Target, a PCI domain-containing protein from a Candidatus Lokiarchaeota archaeon: MILKLKQSEKNRVLIKRTILELGTKYPRIEMKEIAEKCGELPDLIIDVLQKMIKNEEIYAAYFKTSQTVAFNQQANINEIDLLMERYNDWETTRLKKK

Starting antibody Fv, with heavy (HC) and light (LC) variable domains: VH: QVQLQESGPGLVKPSETLSLTCTVSGGSGLSGVFWWGWIRQPPGKGLEWIGSIDASGSTNYNPSLKSRVTISVDTSKNQFSLKMNSMTAADTAVYYCARIFPLYLDDSGRIYSGYFDYWGQGTLVTVSS VL: QSALTQPPSVSGAPGQRVAISCTGSSASNVNIDDVHWYQQLPRTAPKLLIYGNHFRDSGVPDRFSGSQSGTSASLVITGLQPEDEADYFCQSLDISLNAEVFGTGTKVTVL

The two are predicted to dock like this:
């Protein structure tokens, strides 16, 4: 139980990193491709992605019918330093607890 | 942290117009991908969505109320407002404002699924002579 | 006629499991595939519990879970606690009307 939860938290940080990288490289990508790149189920990717969008940690939207993520690629590129600072804060905060 | 606060009169006479304002503080204010909604709840009863608006002024209304409802937004003040004409005793309710996150879009970019993640405390509006 | 129907009440003793259904009307076009759930404690505003059928909002205990199948969604509370006594509402979009719809509401009583 505890080891499984710690592994899930590590996987969420890696998912965030992957989404940030994809969001600067592509204007669109299928959800299943993100899930394959992360080695995770689509539901976990959706959960992480939607929380990132809500918290303004990525500029994107999810289109349910086509199961496609659209990125505002230029916005993500223009703010890459700020977005990478948020990634570093997530990793540091998660590792230090609380 | 986003906070929403309703303001306006607690008592409205029959046939008059209700005017409520919701002030949004914290976070990015009214900017971003969010929509902003009005919901009401008659005492002891369920929730009824009245309508929603985004920062550009695009609106959606409950069809049963649309003929007498206007929602507007003032992004410079981080406020959005509700006007409801021709009030009756049946309109007595707690009125809430809330933020809507568009969880999923359809392929034309319209909201396909959205939820209300932050709510104001609500304000009771009584319609009485 | 309500487009999302819930039982008016359910009850359970502390520690028990209760389930609340949310059923879409055949006469409506509610998006029963994507249902959200709210808890409303007495004299307070509703609070988001579950979004997208099964994702928990931040801070929601894992004894709350959601699922969806067919024309119905379900909220399950395991390990029922006295503080869970509240009203619970489901919510979704009516696609054809582009209108948000709340369920009829369920009062959970802890015995």
């Amino acid at each position: 139980m505890i080891l499984k939860l710690k592994q899930s938290e590590k996987n969420r940080v890696l998912i965030k990193r992957t989404i940030l990288e994809l969001g600067t490289k592509y204007p669109r990508i299928e959800m299943k491709e993100i899930a394959e790149k992360c080695g995770e189920l689509p539901d976990l990717i959706i959960d992480v992605l939607q929380k990132m969008i809500k918290n303004e940690e990525i500029y994107a939207a999810y289109f349910k019918t086509s199961q496609t993520v659209a990125f505002n690629q230029q916005a993500n590129i223009n703010e890459i330093d700020l977005l990478m600072e948020r990634y570093n804060d997530w990793e540091t905060t998660r590792l230090k607890k609380k | 942290q986003v906070q929403l606060q309703e303001s306006g009169p607690g008592l409205v006479k029959p046939s008059e117009t209700l005017s409520l304002t919701c002030t949004v503080s914290g976070g990015s204010g009214l900017s971003g991908v969010f929509w902003w909604g009005w919901i009401r709840q008659p005492p002891g009863k369920g929730l009824e969505w009245i309508g929603s608006i985004d920062a550009s002024g695009s609106t959606n209304y409950n069809p049963s109320l649309k003929s007498r409802v206007t929602i507007s937004v003032d992004t410079s003040k981080n406020q959005f407002s509700l006007k409801m004409n021709s009030m009756t005793a049946a309109d007595t309710a707690v009125y809430y404002c809330a933020r809507i996150f568009p969880l999923y879009l359809d392929d034309s970019g319209r909201i396909y699924s959205g939820y209300f993640d932050y709510w104001g405390q609500g304000t009771l509006v009584t319609v009485s002579s | 006629q309500s487009a999302l129907t819930q039982p008016p009440s359910v009850s359970g003793a502390p520690g028990q499991r209760v389930a609340i259904s949310c059923t879409g009307s055949s006469a409506s076009n509610v998006n029963i595939d994507d249902v959200h759930w709210y808890q409303q404690l007495p004299r307070t505003a509703p609070k988001l519990l579950i979004y997208g059928n099964h994702f928990r909002d931040s801070g929601v205990p894992d004894r709350f879970s959601g699922s969806q199948s067919g024309t119905s969604a379900s909220l399950v509370i395991t390990g029922l606690q006295p503080e869970d006594e509240a009203d619970y509402f489901c919510q979704s979009l009516d696609i054809s009307l582009n209108a948000e719809v709340f369920g009829t509401g369920t009062k959970v009583t802890v015995l």

The site comprised a helical face from Asp43 to Lys54, a strand from Ala60 to Phe63, and the flanking loops. In the starting design, CDR-H3 ran along the strand and reached Gln50, Ile53 and Lys54, while CDR-L2 met Asp43, Ile46 and Asp47. Antibody residues are marked HC or LC and numbered sequentially along each chain; unmarked residues belong to the target. All structures and binding effects described here were computed, and none was measured.

## Design 1: HC Asp107Asn and LC Phe55Ile

With HC Asp107Asn and LC Phe55Ile, predicted affinity decreased sharply from that of the starting design. HC Asp107 in CDR-H3 had hydrogen-bonded to Ser66, and LC Phe55 in CDR-L2 had rested against Ile46 and Asp47. The variant could not be placed reliably on the target, so the cost of removing the charge could not be separated from that of removing the ring.

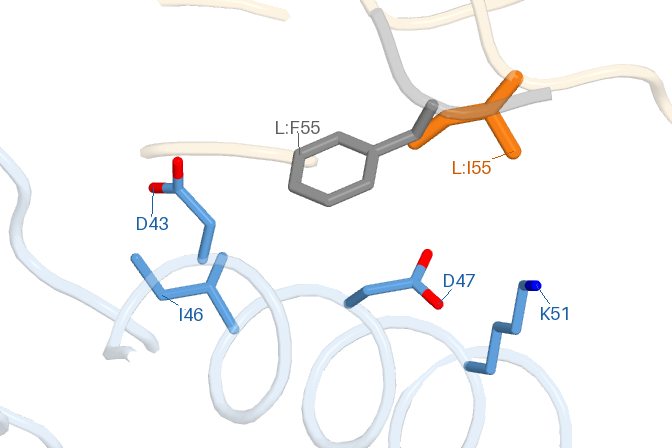
LC Phe55Ile near Asp43, Ile46, Asp47 and Lys51, with the old side chain in gray, the new one in orange and target residues in blue. The close-ups each come from a single predicted structure, whose polar contacts are dashed; a bond that most other predictions lack is treated as absent in the text.

## Design 2: LC Asp34Trp and LC Phe55Ile

Combining LC Asp34Trp with LC Phe55Ile was expected to give a much weaker binder. LC Asp34 in CDR-L1 had formed a salt bridge with Lys64, which a bulky, neutral indole cannot reproduce. Again no dependable model of the complex emerged. The shared LC Phe55Ile mutation was a suspect, but it had not been tested alone.

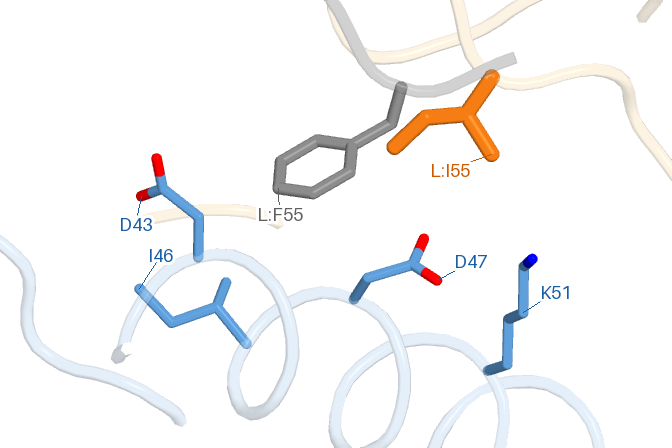
LC Phe55Ile beside Asp43, Ile46, Asp47 and Lys51.

## Design 3: HC Tyr104Ile and LC Phe55Tyr

HC Tyr104Ile together with LC Phe55Tyr was expected to hurt. HC Tyr104 in CDR-H3 had lain against Tyr62 and Lys64; isoleucine instead touched Phe63 and made a backbone hydrogen bond with Lys64. LC Tyr55 kept the phenylalanine's contacts and added packing and a hydrogen bond with Asp43. Elsewhere, backbone bonds to Glu56 and Lys51 appeared, but the salt bridge from HC Asp117 to Lys54 broke. The new hydrogen bonds apparently did not repay the losses.

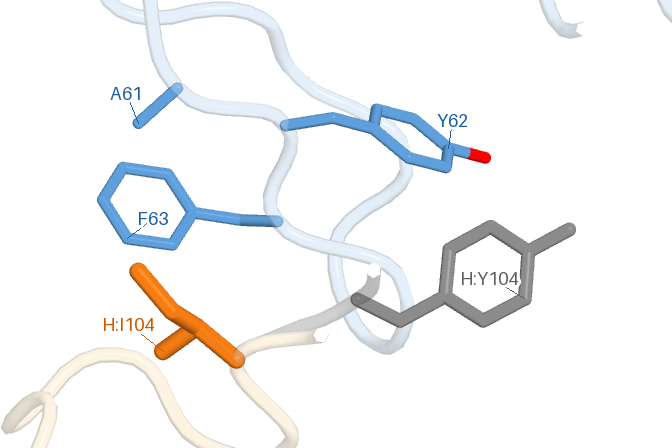
HC Tyr104Ile near Ala61, Tyr62 and Phe63, with the old binder laid onto the new pose.

## Design 4: LC Tyr51Ile and LC Phe55Tyr

Pairing LC Tyr51Ile with LC Phe55Tyr brought a large decrease in predicted affinity. The framework residue LC Tyr51 had hydrogen-bonded to Asp47, something an isoleucine side chain cannot do. That loss was a plausible cause, although the variant's position on the target was too uncertain to show it. The starting design remained the current lead.

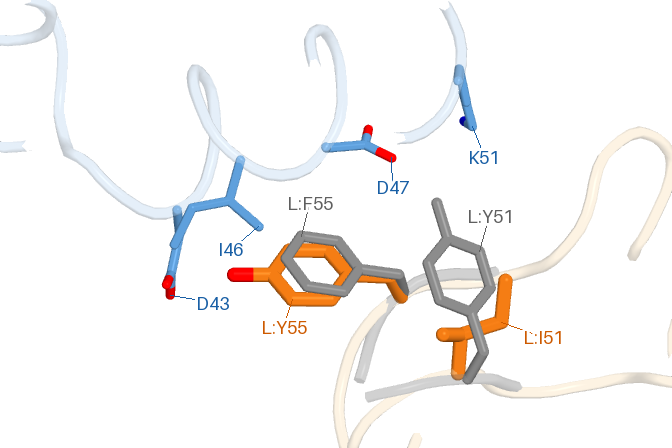
LC Phe55Tyr and LC Tyr51Ile near Asp43, Ile46, Asp47 and Lys51, with the variant laid onto the earlier design's pose.

## Design 5: HC Gly114Ala

HC Gly114Ala was expected to make a much stronger binder. Neither residue at this CDR-H3 position held a persistent contact with the target, and the only gain was a backbone hydrogen bond from LC Arg56 to Lys51. Because alanine allows fewer backbone conformations than glycine, it may have steadied the long loop in its binding shape. This design became the current lead.

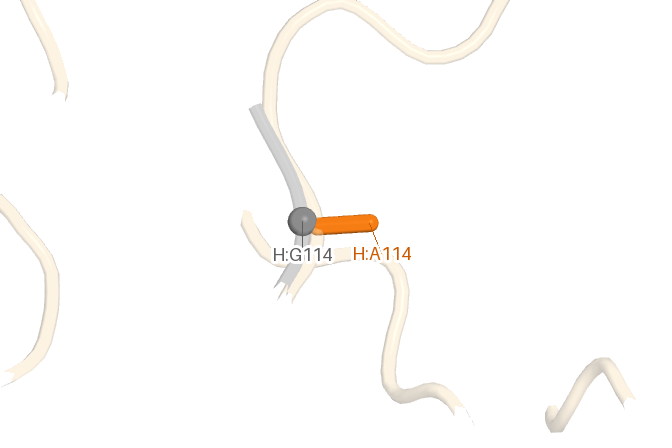
HC Gly114Ala, with no target residue close enough to be drawn.

## Design 6: HC Phe101Tyr

Predicted affinity fell steeply with HC Phe101Tyr. This CDR-H3 phenylalanine had packed against Gln50, Ile53 and Lys54; tyrosine kept the last two contacts and hydrogen-bonded to Gln50. Other hydrogen bonds formed to Thr65 and Lys54, but HC Arg99 came near the like-charged Lys54. The light chain also lost three interactions: LC Phe55 with Ile46, LC Arg56 with Lys51, and the LC Asp57 salt bridge with Lys54. Accommodating the hydroxyl may have pulled CDR-L2 out of place.

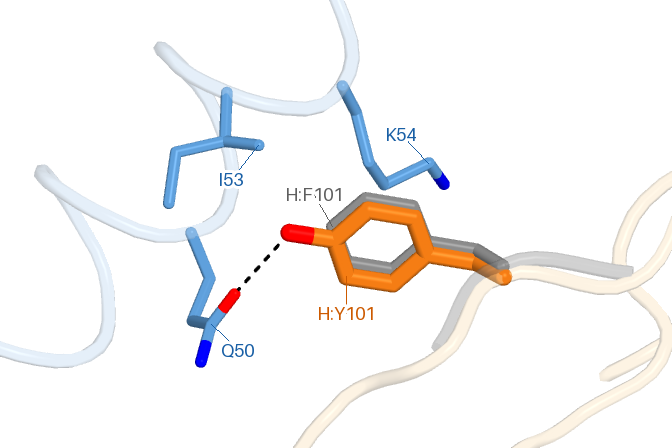
HC Phe101Tyr beside Gln50, Ile53 and Lys54.

## Design 7: HC Leu30Ile

HC Leu30Ile left predicted affinity essentially unchanged. Neither isomer engaged the target consistently from this CDR-H1 position, so moving the side chain's branch point had little to act on. The current lead was retained.

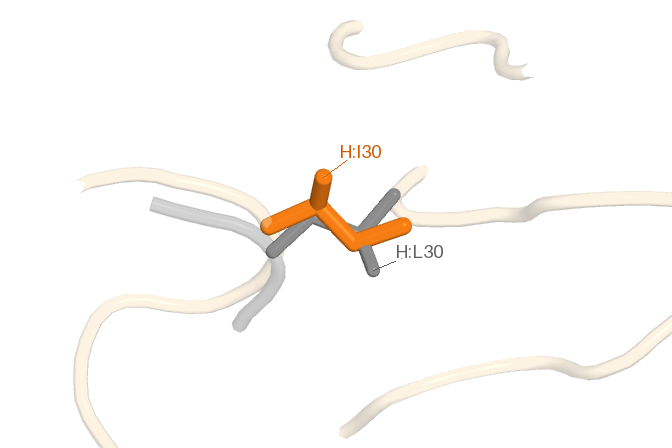
HC Leu30Ile, with no target residue within drawing range.

## Design 8: HC Asp107Ile

Introducing HC Asp107Ile was expected to weaken binding. The aspartate's hydrogen bond to Ser66 gave way to glancing contacts with Phe63 and Thr65. This polar target loop seemed to offer a hydrophobic side chain too little surface to make up for the bond.

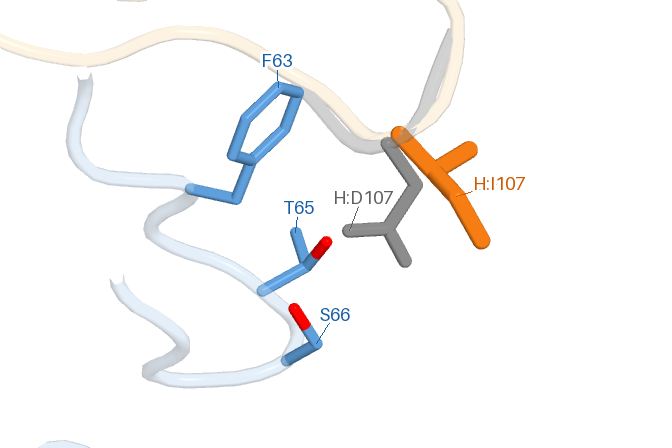
HC Asp107Ile near Phe63, Thr65 and Ser66.

## Design 9: HC Leu105Ala

HC Leu105Ala was expected neither to help nor to hurt appreciably. In CDR-H3, the leucine had packed against Phe63 while its backbone paired with Tyr62 and Lys64. Alanine only grazed Phe63, and the pairing was no longer evident. Neighboring contacts with Gln50, Ser66 and Lys64 also lapsed. The contacts did not explain this tolerance, and the mutation was not kept.

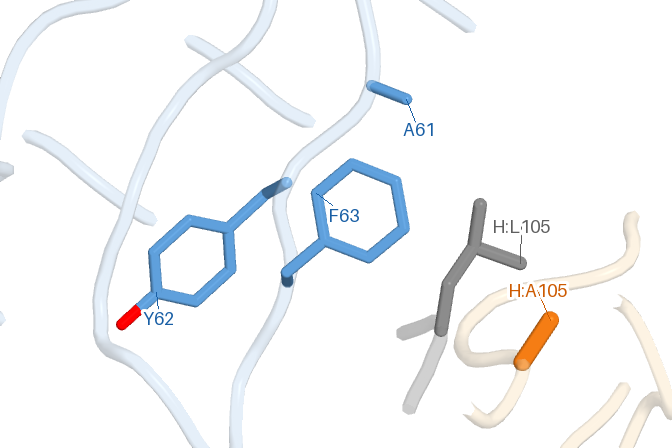
HC Leu105Ala beside Ala61, Tyr62 and Phe63.

## Design 10: HC Val33Gln and HC Tyr112Glu

With HC Val33Gln and HC Tyr112Glu, predicted affinity increased. In CDR-H1, the longer glutamine reached Tyr59, where valine had made no lasting contact. In CDR-H3, glutamate gave up most of the tyrosine's packing against Lys64, while LC Asp34 gained packing there. A negative charge near that lysine might have been favorable, though no new salt bridge appeared. Neither mutation could be credited alone, and both entered the current lead.

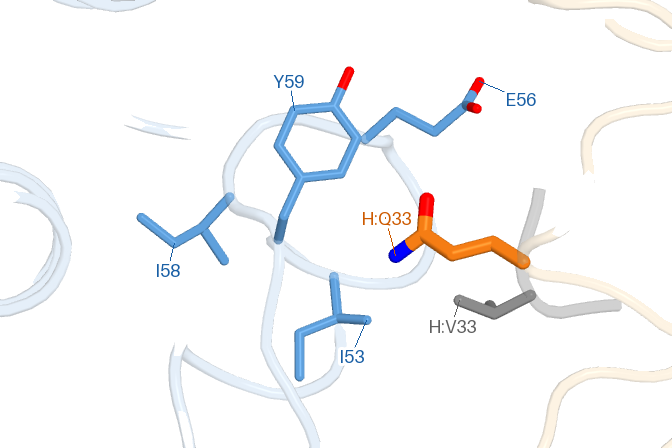
HC Val33Gln near Ile53, Glu56, Ile58 and Tyr59.

## Design 11: LC Phe55Tyr

On its own, LC Phe55Tyr made no real difference to predicted affinity and was not adopted. Both rings covered Asp43, Ile46 and Asp47, and tyrosine added a hydrogen bond to Asp43. Such a bond can gain little when it merely replaces bonds to water. The result suggested that HC Tyr104Ile and LC Tyr51Ile had driven the losses in designs 3 and 4, although the background differed.

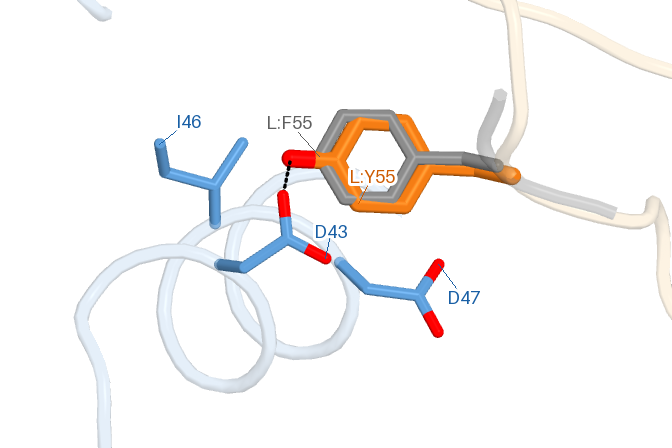
LC Phe55Tyr against Asp43, Ile46 and Asp47.

## Design 12: LC Phe55Leu

The LC Phe55Leu variant was expected to be a far weaker binder. Where the ring had spanned three helical residues, leucine just brushed Asp47. LC His54 lost its hydrogen bond to Asp43, LC Arg56 its bond to Lys51, and LC Asp34 its packing against Lys64. A broad, flat ring thus appeared to seat the light chain on the helix, consistent with both designs containing LC Phe55Ile.

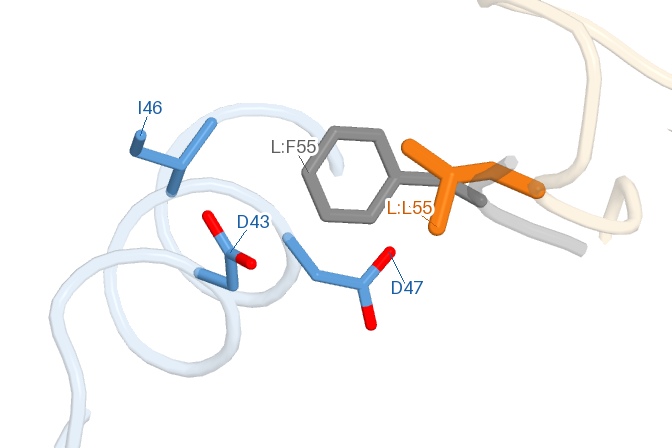
LC Phe55Leu beside Asp43, Ile46 and Asp47.

## Design 13: HC Leu105Val and LC Phe55His

HC Leu105Val combined with LC Phe55His was expected to hurt greatly. Valine still touched Phe63 but lacked the leucine's contact with Ala61 and its backbone pairing. Histidine touched and hydrogen-bonded to Asp47 but no longer covered Asp43 or Ile46, and other light-chain contacts with Gln50, Lys51 and Lys64 disappeared. Since alanine had been tolerated at HC 105, the smaller, more polar ring was the likelier cause, though this was not isolated.

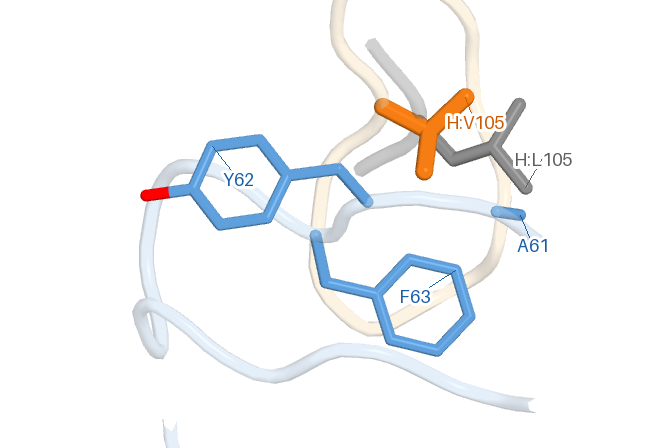
HC Leu105Val near Ala61, Tyr62 and Phe63.

## Design 14: HC Tyr104Ser

A large drop in predicted affinity followed HC Tyr104Ser. Serine still met Tyr62 but lost the contact with Lys64. An aromatic face can lie along a lysine's hydrocarbon chain, and neither serine here nor isoleucine in design 3 reproduced that packing.

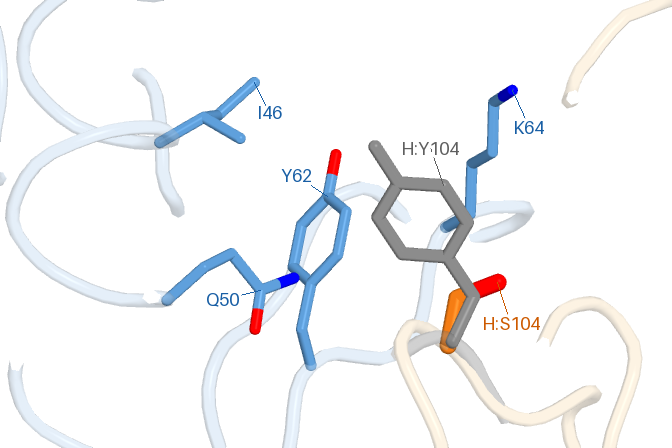
HC Tyr104Ser among Ile46, Gln50, Tyr62 and Lys64.

## Design 15: HC Tyr115Ile and LC Tyr51Asn

Together, HC Tyr115Ile and LC Tyr51Asn were expected to give a weaker binder. Both residues at HC 115 in CDR-H3 only skimmed Lys54. LC Tyr51 had bonded to Asp47 and packed against Gln50, whereas asparagine made only faint contact with Gln50; the bond from LC His54 to Asp43 also vanished. Asparagine, though polar, probably lacked the necessary reach, but the heavy-chain mutation may have contributed too.

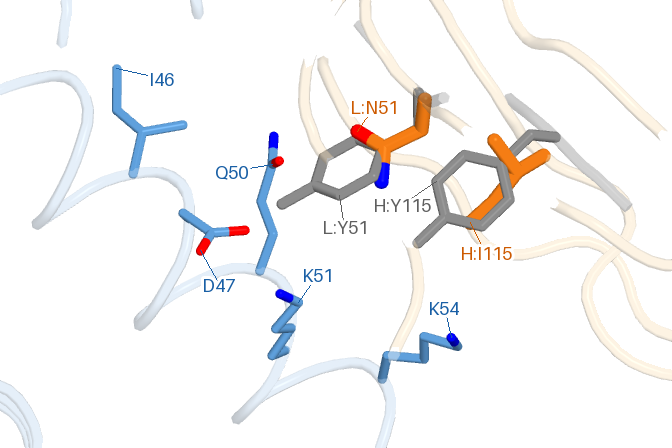
LC Tyr51Asn and HC Tyr115Ile near Ile46, Asp47, Gln50, Lys51 and Lys54.

## Design 16: HC Phe101Leu

HC Phe101Leu was expected to help. Leucine stayed against Lys54 but released Ile53. Gln50 exchanged its hydrogen bond with the HC Leu103 backbone for bonds with the HC Pro102 backbone and HC Tyr115, while LC Asp34 lost its packing against Lys64. HC Arg99 again approached Lys54, so that repulsion alone was unlikely to explain design 6. A smaller nonpolar residue may have let the loop settle around Gln50, where tyrosine had crowded it. This design became the current lead.

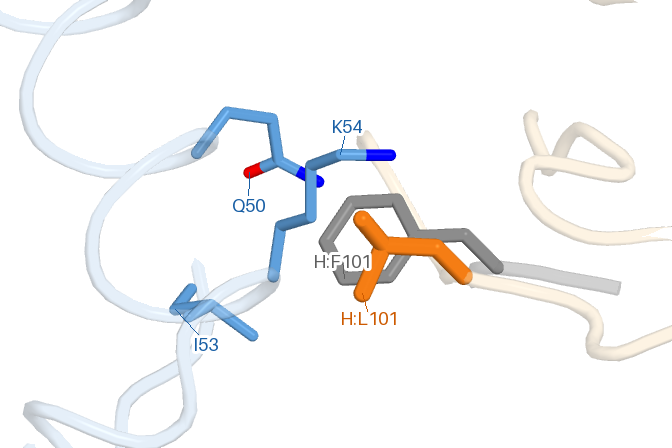
HC Phe101Leu beside Gln50, Ile53 and Lys54.

## Design 17: HC Leu105Tyr

Predicted affinity held steady with HC Leu105Tyr, and the current lead stood. Tyrosine preserved both the packing against Ala61 and Phe63 and the backbone pairing with Tyr62 and Lys64. Its extra bulk found no additional partner.

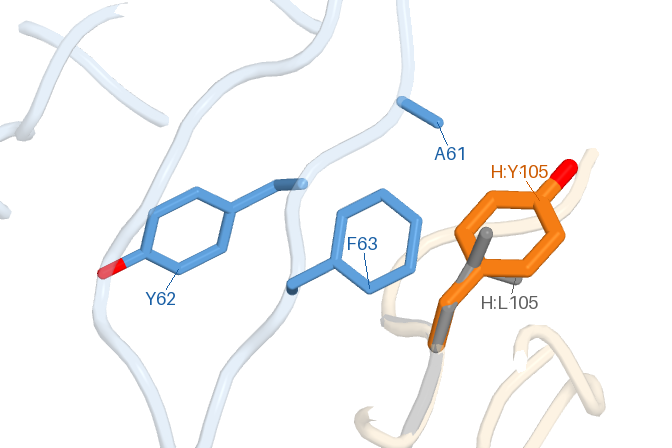
HC Leu105Tyr against Ala61, Tyr62 and Phe63.

## The final design and its target

The best design overall was design 16, carrying HC Val33Gln, Phe101Leu, Tyr112Glu and Gly114Ala with an unchanged light chain. Its interface was modelled with confidence, and it was expected to bind much more strongly than the starting design.

Final sequence: VH: QVQLQESGPGLVKPSETLSLTCTVSGGSGLSGQFWWGWIRQPPGKGLEWIGSIDASGSTNYNPSLKSRVTISVDTSKNQFSLKMNSMTAADTAVYYCARILPLYLDDSGRIESAYFDYWGQGTLVTVSS VL: QSALTQPPSVSGAPGQRVAISCTGSSASNVNIDDVHWYQQLPRTAPKLLIYGNHFRDSGVPDRFSGSQSGTSASLVITGLQPEDEADYFCQSLDISLNAEVFGTGTKVTVL

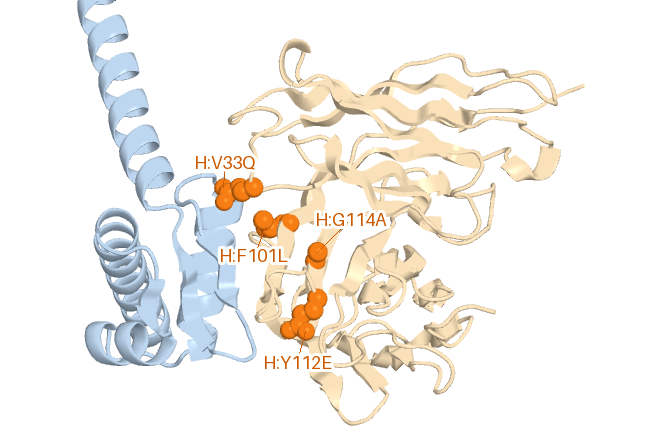
The whole final complex, with the target in pale blue, the binder in pale orange and side chains that differ from the start as orange spheres.

The predictions favored aromatic residues at three positions: phenylalanine or tyrosine at LC 55 over Asp43, Ile46 and Asp47; tyrosine at HC 104 against Tyr62 and Lys64; and, less certainly, tyrosine at LC 51 reaching Asp47 and Gln50. They also favored aspartate at HC 107 for Ser66, leucine at HC 101 beside Lys54, alanine at HC 114 within the loop, and HC Gln33 with HC Glu112 as a pair. Aspartates at HC 117, LC 57 and LC 34 complemented Lys54 and Lys64 in the final model, though none was tested alone. HC 105 accepted alanine, leucine or tyrosine.

The changes to avoid, by these predictions, were replacing the three aromatic anchors with smaller side chains, putting isoleucine at HC 107 and putting tyrosine at HC 101. An added hydrogen bond did not by itself raise predicted affinity on this target.